# Reading a minibinder's interface with a head-tail adaptor protein

The surface our binder covers is a patch of strands and neighbouring loops, with greasy side chains among charged ones. It belongs to a head-tail adaptor protein from an unclassified Brevundimonas, and the sequence may be just one domain of it.

Target sequence: MPGAGELRNRVRFDQRGEDDNGDPLGDWEPGKTVWTQVKWLRGSEAAVSQRLEGKQPVALVIRTSAAARLIGPGFRAVAISGRDVVAGTEFNITAVSPAKEAGFIDILAVAGQAAG

Our first lead, a helical minibinder of 63 residues: DDEEELIEFTRQQLRAARRARRRGPVTIRNIYLIFALYYIRRRGSGSDRTRDLEAAILRLLRQ

Predicted complex (target, then binder):
């Protein structure tokens, strides 16, 4: 459960429209930038799952809001600034876990940035 | 209930991992397993059902 000081990264959540077939209809539309806890998930089983091909699993934890509840696989996340991220890192959102803690949402994503 | 949602979400991640299969992109399989492990450890009650799921995830990560 994050305390207020743990939401210390600025992350923007962008949305993109889809055509009738579900294909993207254009460029990402910049969305709101929110305070976000970024949990890089490799730490709990790192030795077993360190086959890294530039993809890193992450949990992005944000406070619940009407806008936050809309976030899903049609969105991406972009790191803007913070102690736990490299600015410009893009996160592909894979799932939103069911909200079971008051006030917070866990967004499960993959950072797809390759080295270099 | 809360435990049933936990178990269903965890099973969904396990199914996605199994579809990725061992001969395919191992990184993708492992990512789904890590998500399942994160969620079951964060939200699990410690019941036999949740401990069995955690053990299954860890077993797959070792393969």
């Amino acid at each position: 459960m994050p305390g207020a000081g743990e939401l210390r990264n600025r992350v923007r959540f962008d949305q993109r429209g889809e055509d009738d077939n579900g294909d993207p209809l254009g460029d990402w539309e910049p969305g709101k930038t929110v305070w976000t806890q970024v949990k890089w998930l490799r730490g709990s089983e790192a030795a077993v799952s360190q086959r890294l091909e530039g993809k890193q699993p992450v949990a992005l934890v944000i406070r619940t809001s009407a806008a936050a509840r809309l976030i899903g696989p049609g969105f991406r996340a972009v790191a803007i600034s913070g102690r736990d991220v490299v600015a410009g890192t893009e996160f592909n959102i894979t799932a939103v876990s069911p909200a079971k803690e008051a006030g917070f949402i866990d967004i499960l994503a993959v950072a797809g940035q390759a080295a270099g | 209930d809360d435990e049933e949602e936990l178990i269903e979400f965890t099973r969904q991640q396990l199914r996605a991992a199994r579809r990725a299969r061992r001969r395919g992109p191992v990184t993708i399989r492992n990512i789904y397993l890590i998500f399942a492990l994160y969620y079951i450890r964060r939200r699990g009650s410690g019941s036999d059902r949740t401990r069995d799921l955690e053990a299954a995830i860890l077993r797959l990560l070792r393969q």

All the structures and binding effects here are computed, and none is measured. Each trial mutates the current lead, the best binder design so far, and is judged against it.

## Trial 1: R41M

Problem: In which direction does R41M, in helix 2, push predicted binding?

Solution: Downward. Binder Arg41 forms a salt bridge with target Glu45, which neutral methionine cannot do. Losing that pairing may be the cause, but the mutant has no reliable placement on the target to inspect.

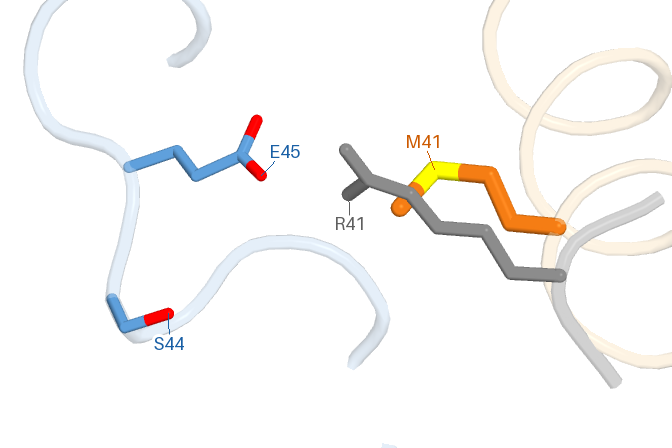
R41M beside target Ser44 and Glu45, with the old side chain gray, the new one orange and target residues blue. The close-ups each come from a single predicted structure, whose polar contacts are dashed; the discussion ignores those that don't recur across predictions.

## Trial 2: Y38E

Problem: Would ordering Y38E, in helix 2, give us a better binder?

Solution: No, the prediction is a worse one. Binder Tyr38 lies against target Leu41, Ala59 and Leu108 and hydrogen-bonds to Asp106. The mutant's position is uncertain, but glutamate presumably suffers from bringing a negative charge to greasy residues and an aspartate.

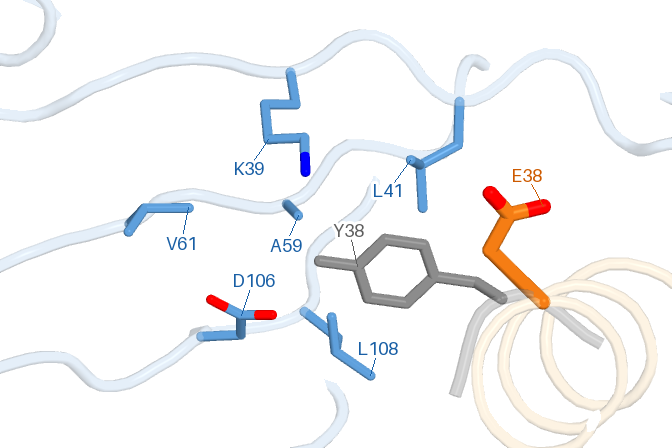
Y38E with target Lys39, Leu41, Ala59, Val61, Asp106 and Leu108.

## Trial 3: Y32A/L58R

Problem: If we adopt Y32A/L58R, in helices 2 and 3, is it worth keeping?

Solution: No, modelled binding declines. In the lead, Tyr32 rests on target Thr94, while Leu58 only grazes target Glu45. Removing the ring or adding the charge could be responsible, and with no dependable complex we cannot tell which.

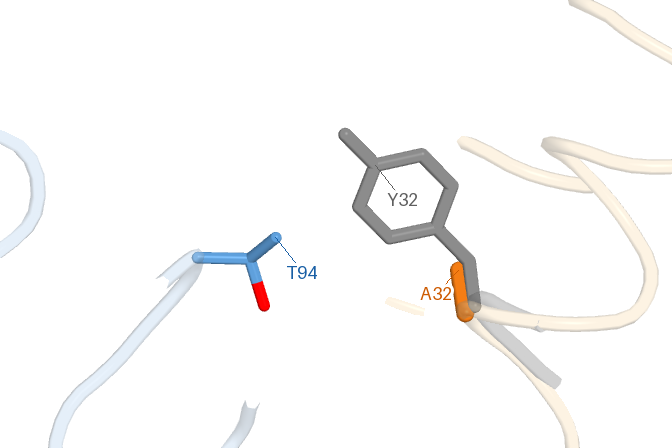
Y32A with target Thr94.

## Trial 4: D2E/R62N

Problem: Which way does D2E/R62N, near the binder's two ends, move computed binding?

Solution: Downward. Neither original residue holds a lasting contact with the target, yet the mutant cannot be placed with confidence. The contacts do not explain this result.

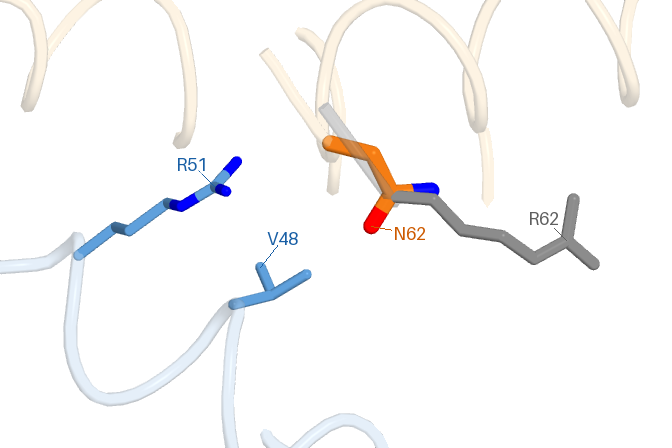
R62N with target Val48 and Arg51.

## Trial 5: L37Y

Problem: Should we expect a better binder from ordering L37Y, in helix 2?

Solution: No, we expect an equivalent one. Binder Leu37 leans on target Glu45, whereas tyrosine finds no regular partner. Nearby, binder Tyr38 loses target Ala59 and Leu108, while binder Tyr39 gains Leu108 and a hydrogen bond to Asp106. These shifts may offset each other, and we keep leucine.

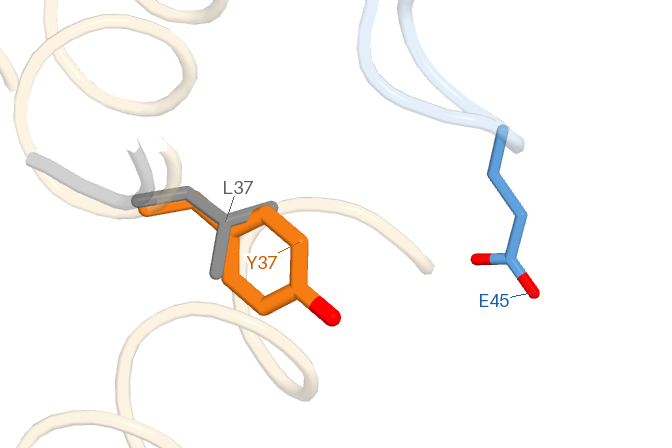
L37Y with target Glu45.

## Trial 6: T27G

Problem: Is T27G, in helix 2, worth adopting for binding?

Solution: Not especially; predicted binding barely changes. Binder Thr27 touches target Glu53 and Lys55 and hydrogen-bonds to Glu53 and the backbone of Arg51. Glycine keeps only a bond to Arg51, backbone to backbone. The threonine side chain appears dispensable, though the lead stays as it is.

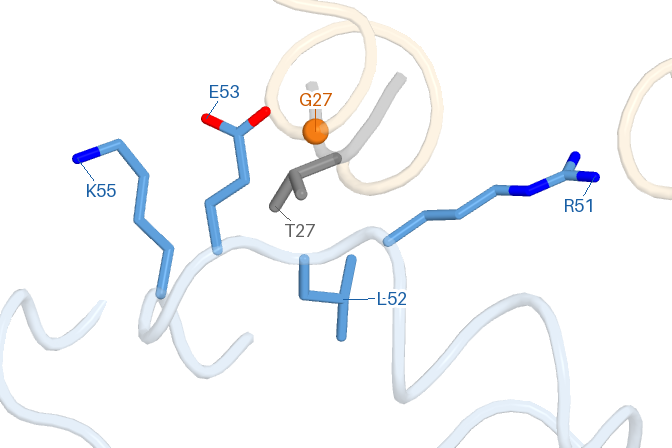
T27G with target Arg51, Leu52, Glu53 and Lys55.

## Trial 7: I28M

Problem: In which direction does I28M, in helix 2, push modelled binding?

Solution: Upward. Both isoleucine and methionine lie against target Lys55, so no new partner explains the gain. Perhaps flexible, unbranched methionine fits better along the lysine's hydrocarbon stem. I28M enters the current lead.

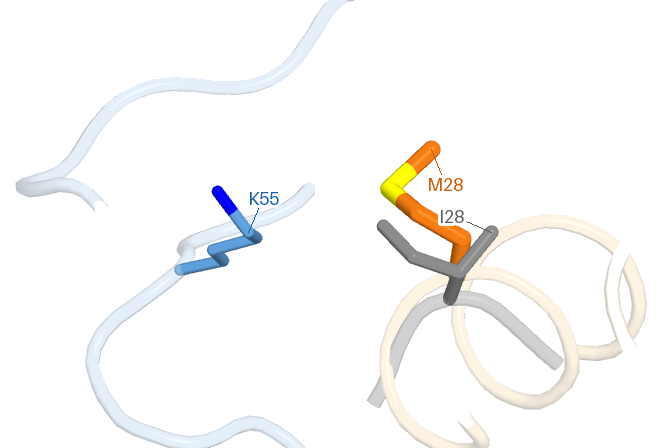
I28M with target Lys55.

## Trial 8: I31Y

Problem: Would ordering I31Y, in helix 2, improve on what we have?

Solution: No, it gives a worse predicted binder. Binder Ile31 nestles against target Lys55 and Val110. A tyrosine ring may be too bulky for that space, although the mutant's placement is too uncertain to show a clash.

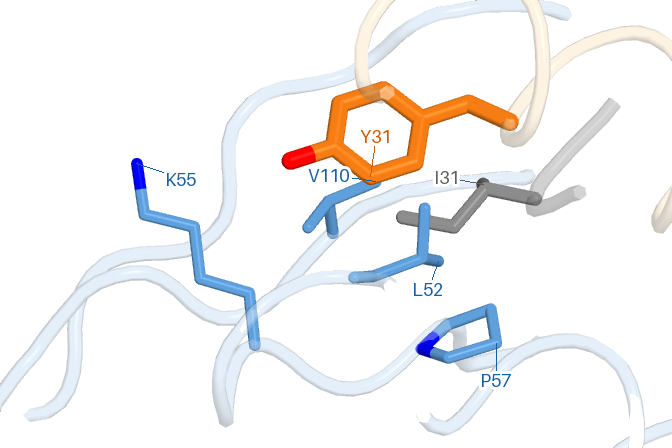
I31Y with target Leu52, Lys55, Pro57 and Val110.

## Trial 9: Q13L

Problem: If we adopt Q13L, in helix 1, does it earn its place?

Solution: Yes, computed binding improves greatly. Binder Gln13 only brushes target Ala95, but leucine settles against target Leu108. Covering one hydrophobic side chain with another shields both from water, a likely source of the gain.

The interface also adjusts farther away: binder Asn30 replaces Thr27 in bonding to the backbone of target Arg51, and binder Tyr39 lets go of target Pro98. We carry Q13L forward.

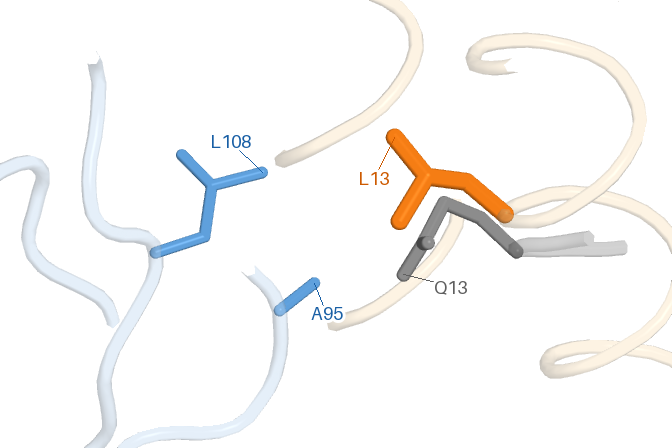
Q13L with target Ala95 and Leu108.

## Trial 10: F35S

Problem: Where does F35S, in helix 2, send predicted binding?

Solution: Downward. Binder Phe35 spans target Leu41, Pro57, Thr94, Leu108 and Ala109, while serine reaches only Leu108. A small polar side chain probably leaves this largely greasy patch poorly covered. Binder Met28 also loses target Lys55.

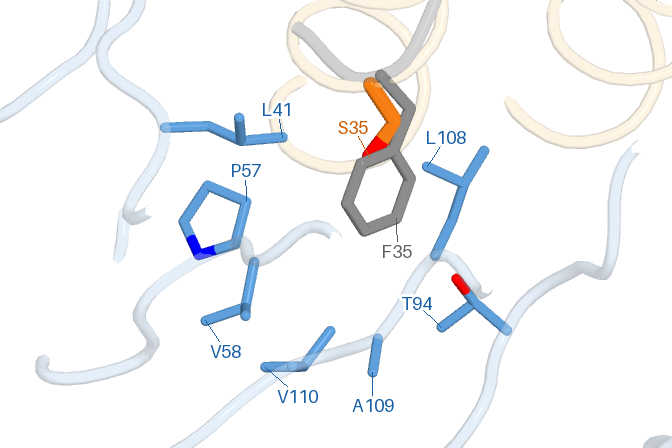
F35S with target Leu41, Pro57, Val58, Thr94, Leu108, Ala109 and Val110.

## Trial 11: E5F

Problem: Would an order for E5F, in helix 1, bring us a better binder?

Solution: No, a worse one is expected. Binder Glu5 meets target Pro98 and Lys100, and phenylalanine retains only Pro98. Binder Asp2 also ends up near the similarly charged target Glu101. An acid seems to suit this lysine-bearing loop better than a ring does.

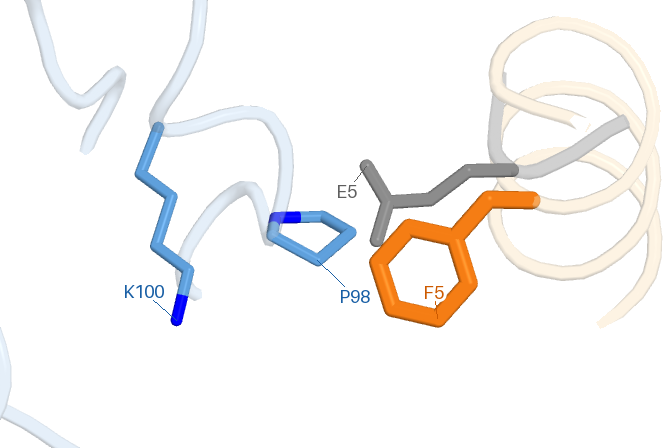
E5F with target Pro98 and Lys100.

## Trial 12: T27A/R43H

Problem: Would T27A/R43H, both in helix 2, be worth keeping?

Solution: Yes, modelled binding improves. Binder Ala27 gives up threonine's hydrogen bond to target Glu53 but still fits against Leu52, Glu53 and Lys55. Binder Arg43 touches target Met1, whereas His43 hydrogen-bonds to target Asp106. Binder Ile31 also gains target Pro57.

Alanine favors helices, and histidine finds a polar partner, so either could help. Neither is tested alone, and both join the current lead.

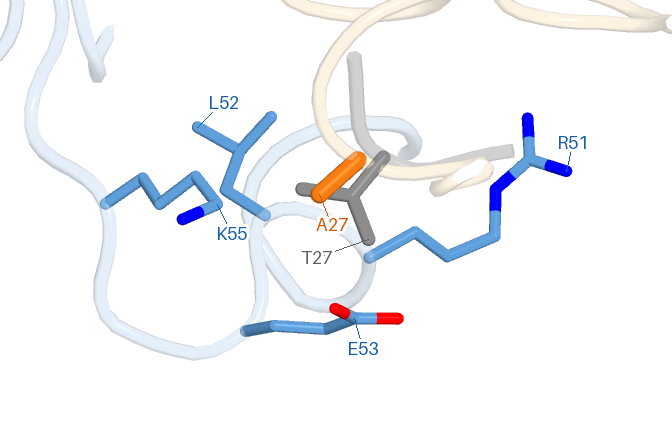
T27A with target Arg51, Leu52, Glu53 and Lys55.

## Trial 13: L6R/I31V

Problem: In which direction does L6R/I31V, in helices 1 and 2, push computed binding?

Solution: Downward. Binder Leu6 has no consistent target partner. Arginine there forms a salt bridge with target Glu101, but binder Asp2 loses its bridge to target Lys100. Valine, shorter than Ile31, keeps target Lys55 and drops Pro57 and Val110. This trial cannot apportion the blame, but it shows that a new salt bridge guarantees nothing.

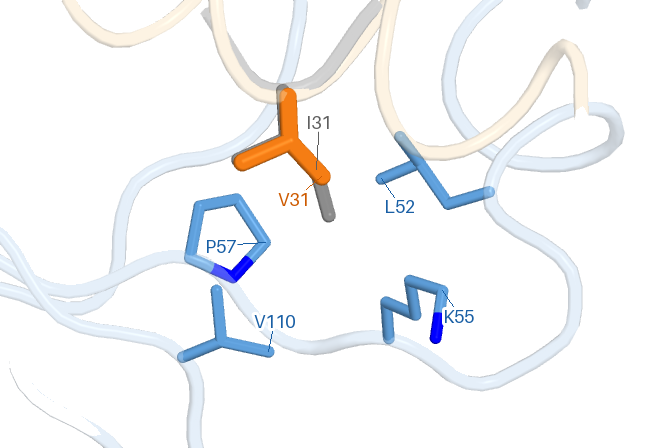
I31V with target Leu52, Lys55, Pro57 and Val110.

## Trial 14: F9A/L13E

Problem: Would ordering F9A/L13E, both in helix 1, get us a better binder?

Solution: No, the prediction is a far worse one. Binder Phe9 covers target Val96, Ser97, Pro98 and Leu108, while alanine keeps only Pro98. Glutamate trades Leu13's hold on target Leu108 for a glancing contact with Ala95. Binder Asp2 and Glu5 also lose their salt bridges to target Lys100. Together, the mutations appear to strip helix 1 of its hydrophobic anchor.

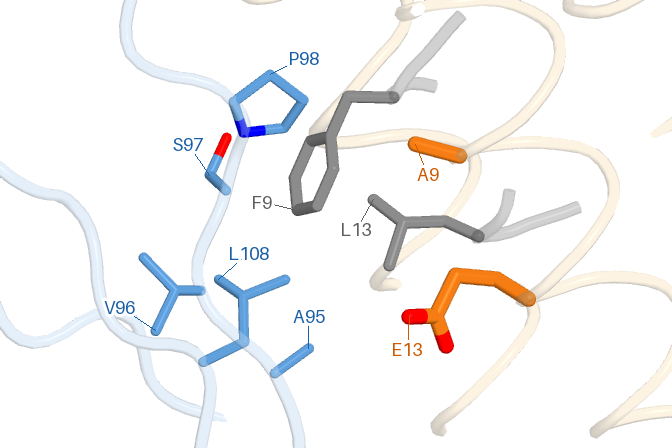
F9A/L13E with target Ala95, Val96, Ser97, Pro98 and Leu108.

## Trial 15: Y38R

Problem: If we adopt Y38R, in helix 2, will we want to keep it?

Solution: No, predicted binding declines sharply. Binder Tyr38 now contacts target Lys39 as well as Leu41, Ala59, Asp106 and Leu108. Arginine could in principle pair with Asp106, but no trustworthy complex emerges. Since glutamate also loses here, the site seems to prefer a neutral ring with a hydroxyl to either charge.

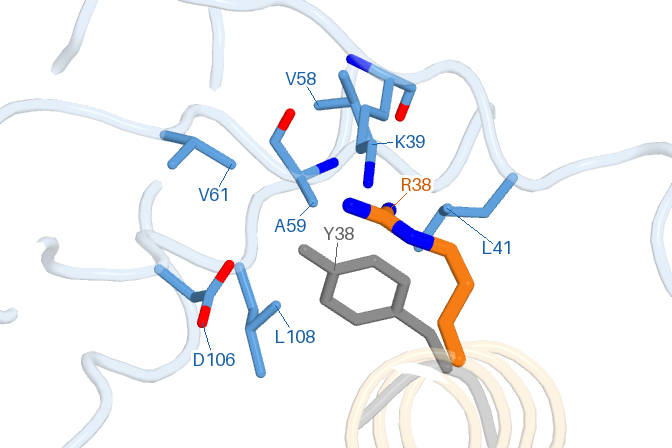
Y38R, laid onto the earlier design's pose, with target Lys39, Leu41, Val58, Ala59, Val61, Asp106 and Leu108.

## Trial 16: I31V

Problem: Which way does I31V, by itself, move modelled binding?

Solution: Nowhere; it stays about level. Valine again keeps target Lys55 and loses Pro57 and Val110. Meanwhile binder Ile34, Leu37 and Arg41 pick up target Glu45, perhaps compensating. The decline in trial 13 therefore points to L6R or to the combination. We keep isoleucine.

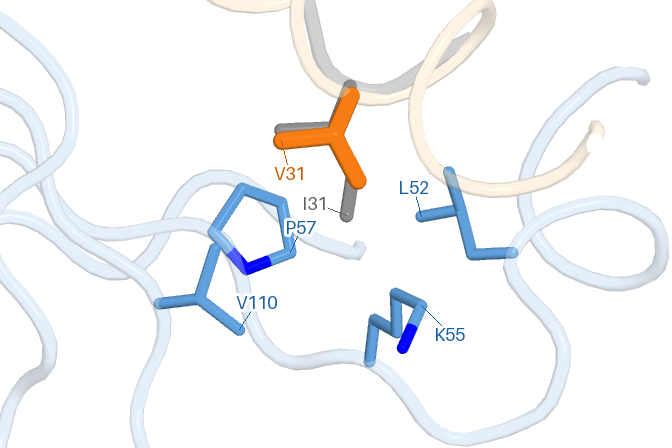
I31V with target Leu52, Lys55, Pro57 and Val110.

## What this target wants

The best design carries Q13L/T27A/I28M/R43H. It is predicted to bind far better than the starting design, with a confidently modelled interface.

Final sequence: DDEEELIEFTRQLLRAARRARRRGPVAMRNIYLIFALYYIRRHGSGSDRTRDLEAAILRLLRQ

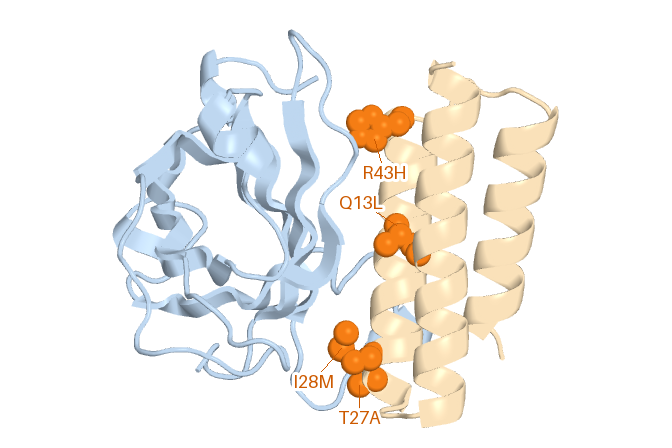
The whole final complex, with the target pale blue, the binder pale orange and side chains that differ from the start as orange spheres.

The predictions favor hydrophobic cover around target Leu108, supplied by binder Phe9 and Leu13 from helix 1 and Phe35 and Tyr38 from helix 2. Tyr38 also offers a hydrogen bond to target Asp106.

Beside target Lys55, they favor methionine at binder position 28 and a modest aliphatic side chain at 31, either isoleucine or valine. Position 27 can be small, and alanine there helps in combination with His43, which reaches target Asp106. Acidic Asp2 and Glu5 on the binder complement target Lys100, and Arg41 is preferred to methionine even though its salt bridge comes and goes.

The predictions disfavor either charge at binder position 38, a bulky ring at 31, a small polar residue at 35, phenylalanine in place of Glu5, and giving up Phe9 and Leu13 together.